Designing a minibinder against a polymerase/histidinol phosphatase N-terminal domain

This site asks a binder to satisfy exposed backbone, which needs hydrogen-bond partners, while covering hydrophobic side chains that lie among charged ones. The target is a polymerase/histidinol phosphatase N-terminal domain-containing protein, and the binder has 87 residues. All structures here are computed, and every effect on binding is a judgment drawn from the predicted interface, with nothing measured.

Target sequence: MVRDAARWYGVDLLVGVELTHVPPSLIPALAREAKERGADIVVVHGETVMEPVAPGTNRAACTCEYVDVLGHPGLITVEDARAAAEHGVALEITSRAGHNRTNGHVVGVAREAGCLLTVDSDTHAPSDLMTEGARWEVALGAGLTEAESRDVLSRDVKRFLQK

Starting binder: GKSSNLNTVTFDIDDDDEDEEDIMKKIKEKYRGGSEAMQEVAYLLAKLAAKQVMKALKKEAKELGDEALALLLKYMKIVVLVDIKNQ

Predicted complex (target, then binder):
Amino acid sequence: MVRDAARWYGVDLLVGVELTHVPPSLIPALAREAKERGADIVVVHGETVMEPVAPGTNRAACTCEYVDVLGHPGLITVEDARAAAEHGVALEITSRAGHNRTNGHVVGVAREAGCLLTVDSDTHAPSDLMTEGARWEVALGAGLTEAESRDVLSRDVKRFLQK
Amino acid sequence: GKSSNLNTVTFDIDDDDEDEEDIMKKIKEKYRGGSEAMQEVAYLLAKLAAKQVMKALKKEAKELGDEALALLLKYMKIVVLVDIKNQ
């Protein structure tokens, strides 16, 4: 298995799907089907301010227990964040240029709602993978305290998904 | 204790058809380059894992018909969470 080979190289992997620009009404069914077919993680491409993502996408993801992460959720509302906390949907804090301009808003809303956060890169090339130091800078730059940053950044892949 | 460096890598389903054997050769070559190449090693491992899932999803979608395959390609990408240990 590729996961076993990766662990030999000191790398742990979880493989899943990202639902991208999906009509919001289809998100619950597609997320459920992905999990039923063995996806370890389901991510939804959120309502980033950088793209014309369909209104209602954040809400549909946040109310869906089969969604693990809502990526770059833009100016997510507190109401949707409360739904995310209730359903175990983590909100992304991203290093991705452009999408990251609303990280501070996401942190503030997540604190109010009690949401899980993840810090990640949404990488498409090897040079975009963050070092440990870069992840630390993204967390602090988003407005997390040192204690919050240590907590978020110390989670491994399996603990993150246990919600 | 071990530190972790969690990243996500995203792949389009109709992406690159690079042979799995060639990817594995690159992984072995880059790993010999030591810890400086671990970002590239992790990326290539993620690519290998994604490629296996892509093949399975395309096969299943094709059995359902051309419309199902088109929807898969339109709405879904492969995401791999990558954790590099012992940096």

The binder's first strand runs along target residues 120 to 124, its second pairs with residues 10 to 18, and its helices cover nearby side chains. Each candidate carries several replacements in the binder and is compared with the parent, the best design up to that point.

K28M+E40F+Y43L may render the binder less potent at binding than its parent, the starting design. On the binder's second helix, Phe40 rests against target Pro126 as glutamate did, and Leu43 keeps target Ala125 and Pro126 while adding His124. Met28, like the lysine, only grazes target Tyr9. The added hydrophobicity finds little new surface, and binder Ser4 and Thr8 lose hydrogen bonds, which may explain the decline.

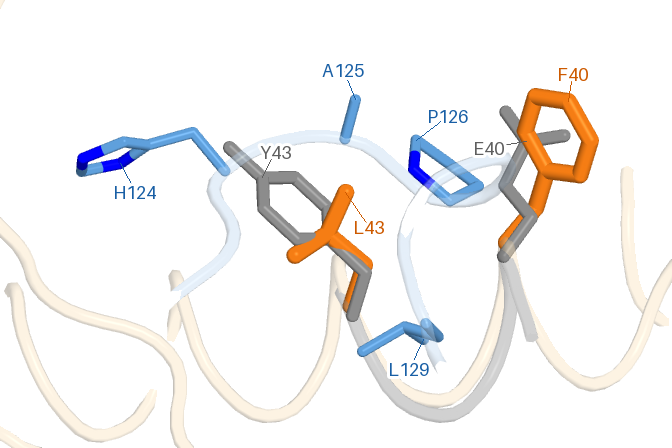
Y43L and E40F beside target His124, Ala125, Pro126 and Leu129, with old side chains gray, new ones orange and target residues blue. The close-ups each come from a single predicted structure, whose polar contacts are dashed; the discussion ignores those that don't recur across predictions.

L69A+L81I leaves the predicted hold on the target tighter. In the binder's second strand, Ile81 keeps the backbone pairing with target Leu14 and the contact with Ile41, and now also packs against Leu14 and Val157. A beta-branched side chain suits a strand and may fit this hydrophobic patch better. Ala69 in the third helix makes little contact itself, but binder Leu57 and Asp66 now engage target Arg37, the latter through a salt bridge. Either replacement could be responsible, and both pass into the new parent.

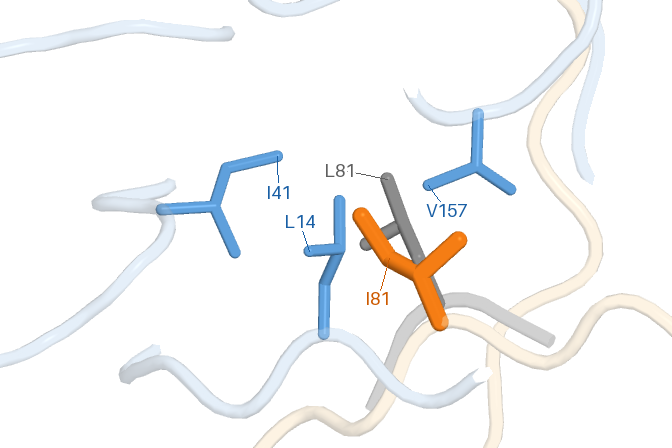
L81I with target Leu14, Ile41 and Val157.

The K28I+D83N candidate is predicted to bind about as strongly as the parent, which stays in place. Binder Asp83 pairs with the backbone of target Asp12, bringing like charges close together. Asparagine removes that repulsion but loses contact with target Val157, so the effects may cancel. Ile28 remains at the fringe of target Tyr9.

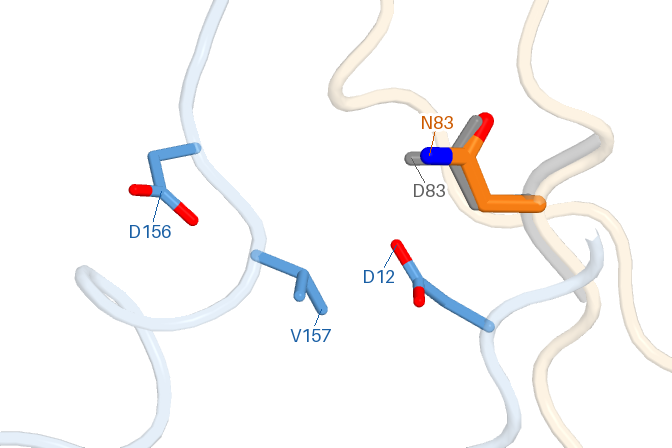
D83N with target Asp12, Asp156 and Val157.

What L6I+V9I+T10V does to modelled binding is essentially nothing, and it is not retained. In the binder's first strand, Ile6 trades target Phe160 for Asp156, Val157 and a backbone hydrogen bond to Arg135, while Ile9 adds target Leu129. Val10 gives up threonine's hydrogen bond to target Asp122 but still pairs with Thr123. Gains and losses appear to balance.

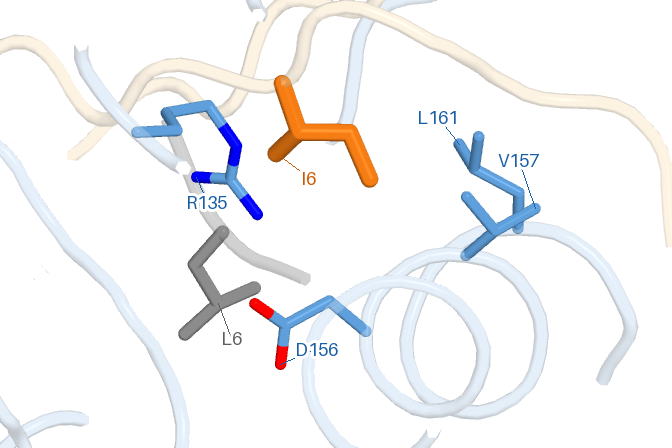
L6I with target Arg135, Asp156, Val157 and Leu161, the old binder laid onto the new pose.

T10V+Q39L+D83I may make the binder more potent at binding. Ile83 keeps the strand pairing, removes the charge beside target Asp12 and packs on both Val157 and Leu161. On the second helix, Leu39 exchanges glutamine's hydrogen bond to the backbone of target Leu129 for packing across Leu129, Met130 and Thr131. Val10 again drops the bond to target Asp122. Better hydrophobic coverage is a plausible cause, though no single replacement can be credited. This candidate becomes the parent.

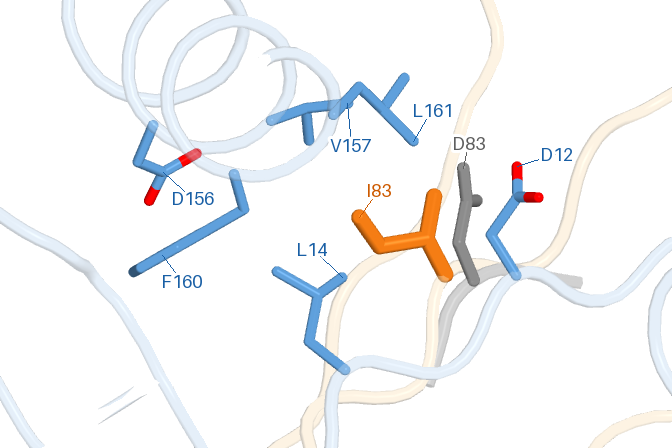
D83I with target Asp12, Leu14, Val157, Phe160 and Leu161.

Y31R+K77L leaves the computed hold looser. Tyr31 on the binder's first helix lies against target Trp8 and Tyr9, whereas arginine retains only Tyr9, and binder Met24 loses that residue. Leu77 preserves the backbone pairing with target Glu18 but removes a positive charge near this acid. Poorer aromatic packing or less favorable electrostatics could account for the result.

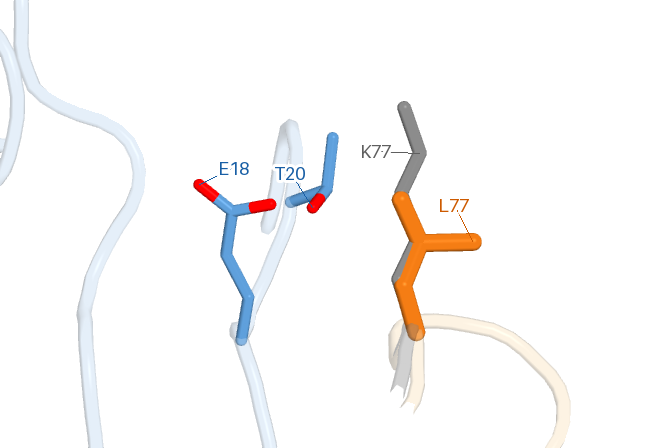
K77L with target Glu18 and Thr20.

The N5L+M76G+I83L candidate is expected to bind less strongly than the parent. Leu5 cannot supply asparagine's side-chain hydrogen bond to the backbone of target Met130. Gly76 vacates the contact with target Val17 and probably makes the second strand more flexible. Leu83 packs on target Asp12 in place of Val157 and Leu161, suggesting that shape matters here as well as hydrophobicity.

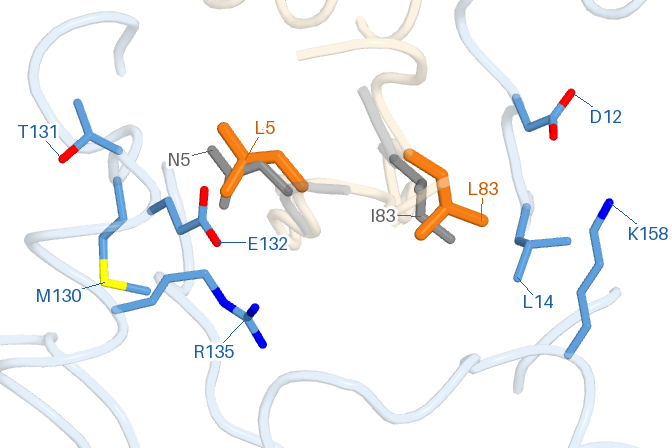
I83L and N5L with target Asp12, Leu14, Met130, Thr131 and Glu132.

The predicted effect of L6I+V9I+E40L is to reduce binding. In this parent, Leu6 spans target Asp156, Val157 and Phe160; isoleucine keeps only Val157, though it adds a backbone bond to Arg135. Ile9 reaches target Leu129 and Leu40 reaches Pro126. These gains may be outweighed as binder Thr8 loses hydrogen bonds to target Asp122 and Thr123, and binder Asp66 loses its salt bridge.

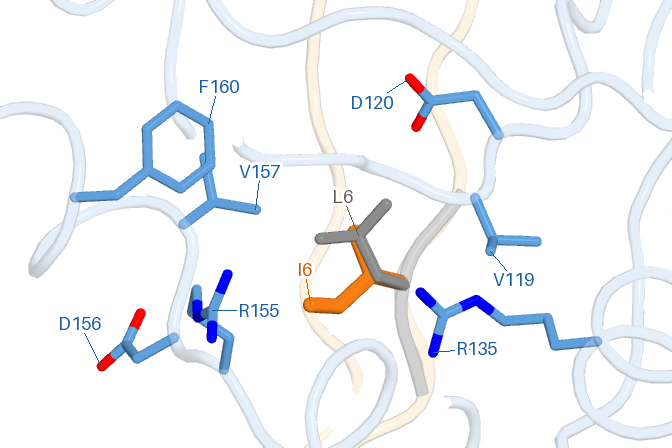
L6I with target Arg135, Asp156, Val157 and Phe160.

N5A+L45E+I83D may render the binder far less potent at binding. Leu45 on the second helix sits among target Ala6, Tyr9, Val11 and Leu13, a hydrophobic cluster ill suited to a charge, and glutamate abandons it for Trp8. Asp83 restores the repulsion with target Asp12 and gives up Val157 and Leu161. Ala5 loses the bond to target Met130. All three plausibly contribute to the large drop.

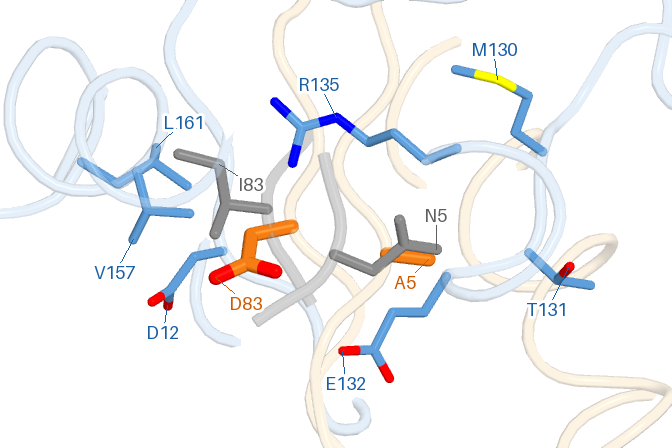
I83D and N5A with target Asp12, Met130, Thr131, Val157 and Leu161.

L6I+V9I+I13V leaves the modelled grip looser than the parent's. Binder residue 13 lies in a loop and makes no lasting target contact in either form. Ile6 again loses target Asp156 and Phe160, Ile9 again adds Leu129, and binder Thr8 loses the same hydrogen bonds. The repetition suggests that L6I+V9I disturbs the first strand in this parent, although the pair, together with T10V, is tolerated in the earlier one.

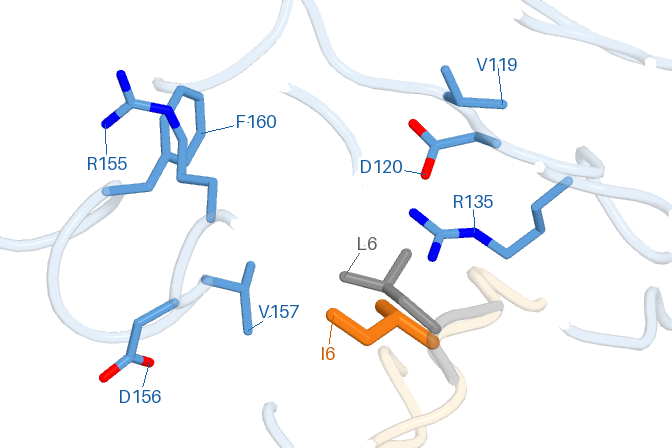
L6I with target Asp120, Arg135, Asp156, Val157 and Phe160.

For N5I+K28E, the prediction is weaker binding. Ile5 touches target Thr131 but gives up Glu132 and the hydrogen bond to Met130. Glu28 stays peripheral to target Tyr9, while binder Met24 loses contact with that ring. Every replacement of Asn5 so far removes the same bond and accompanies a decline, which points to its amide without isolating it.

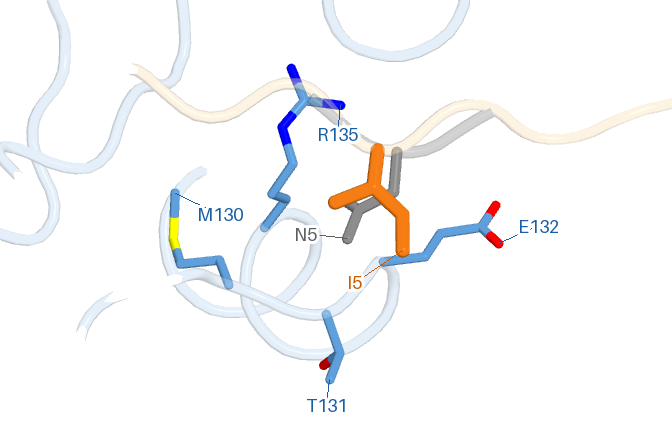
N5I with target Met130, Thr131, Glu132 and Arg135.

What L6F+L39M+I83M does to computed binding is reduce it. The bulkier Phe6 lies against target Arg135 and Val157, losing Asp156 and Phe160. Met39 no longer covers target Met130, and Met83 exchanges target Leu161 for Asp12 and Leu14. All three remain hydrophobic, so a poorer fit seems likely, and binder Thr8 also loses bonds to target Ser121 and Asp122.

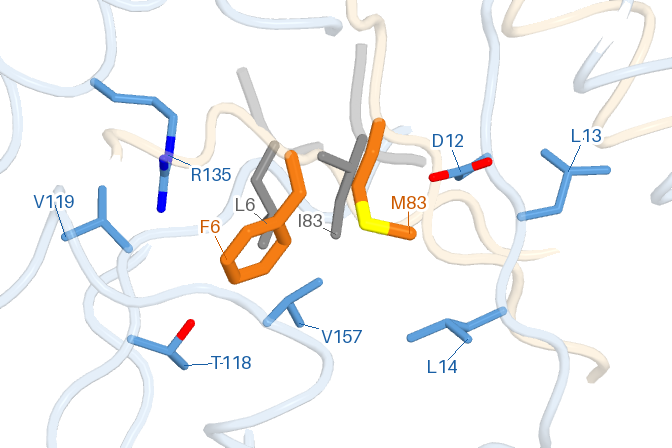
I83M and L6F with target Asp12, Leu14, Arg135 and Val157.

S3K+V10T may leave the binder less potent at binding. Lys3, near the binder's amino terminus, loses serine's hydrogen bond to target Glu132 and forms no salt bridge despite the complementary charge. Thr10 recovers the bond to target Asp122, but binder Leu6 slips off target Asp156 and Phe160. The restored bond apparently fails to offset these losses.

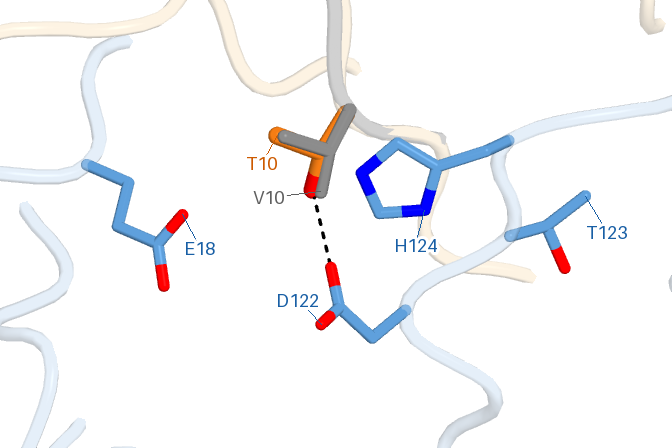
V10T with target Asp122, Thr123 and His124.

Y31F+K77L+V80Q leaves the predicted hold much looser. Phe31 preserves the contacts with target Trp8 and Tyr9, and Leu77 still pairs with target Glu18. Val80 in the second strand packs on target Leu13 and Val15, whereas glutamine keeps only Val15. A polar amide on this hydrophobic face is a likely liability, though K77L also appears in an earlier decline and may share the blame.

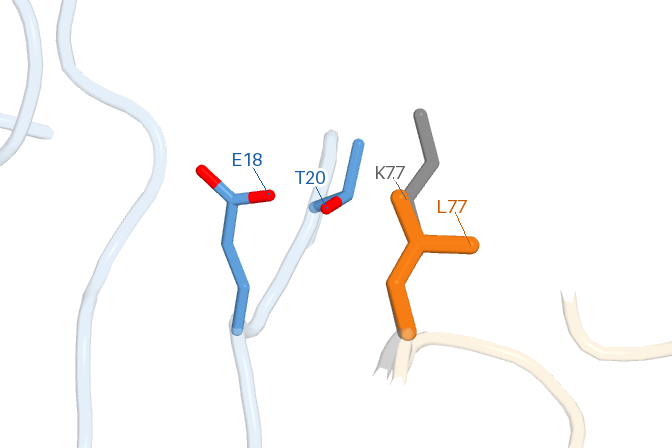
K77L with target Glu18 and Thr20.

The L6H+A46V+Y75D candidate is expected to bind far less strongly than the parent. Tyr75, at the end of the binder's third helix, covers target His21, Val22, Pro23 and Leu30. Aspartate keeps only Val22 and the backbone pairing with Thr20. His6 hydrogen bonds to target Arg135 but leaves Asp156, Val157 and Phe160, while Val46, like alanine, only brushes target Leu13. Uncovering two largely hydrophobic patches probably explains the size of the loss.

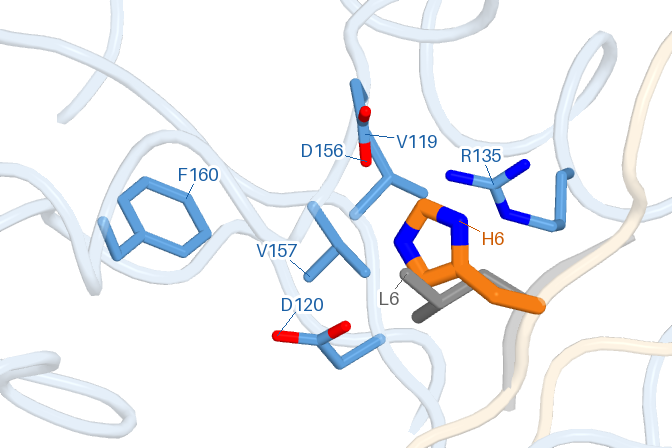
L6H with target Arg135, Asp156, Val157 and Phe160.

The best design overall carries T10V+Q39L+L69A+L81I+D83I. It has a confidently modelled interface and is predicted to bind far better than the starting binder.

Final binder: GKSSNLNTVVFDIDDDDEDEEDIMKKIKEKYRGGSEAMLEVAYLLAKLAAKQVMKALKKEAKELGDEAAALLLKYMKIVVIVIIKNQ

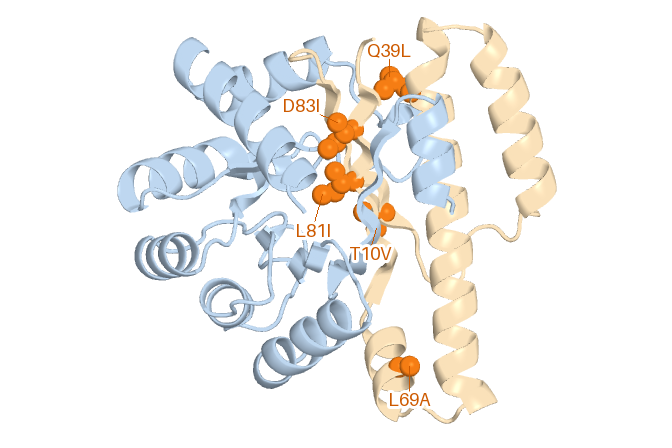
The final complex, with the target pale blue, the binder pale orange and side chains that differ from the start as orange spheres.

The predictions favor a binder that keeps both strands paired with the target and fits hydrophobic side chains around them, although assignments to single positions remain inferences from combined replacements. The second strand appears to suit beta-branched residues: Val80 against target Leu13 and Val15, Ile81 against Ile41 and Phe160, and Ile83 against Val157 and Leu161. In the first strand, the models favor Leu6 on target Val157 and Phe160, with Val10 acceptable beside His124. On the helices, they favor Leu39 over target Leu129 to Thr131, Leu45 in the cluster around Val11, and aromatic rings at 31 and 75 against Trp8 and Pro23, respectively.

The polar links worth preserving run from binder Ser3 to target Glu132, Asn5 to the Met130 backbone, Thr8 to Ser121 through Thr123, and Glu60 and Asp66 to Arg37. The predictions argue against acids at binder positions 45, 75 and 83, a polar residue at 80, and glycine at 76. They also discourage treating hydrophobic residues as interchangeable at 6 and 83, where the shape of the side chain appears to matter.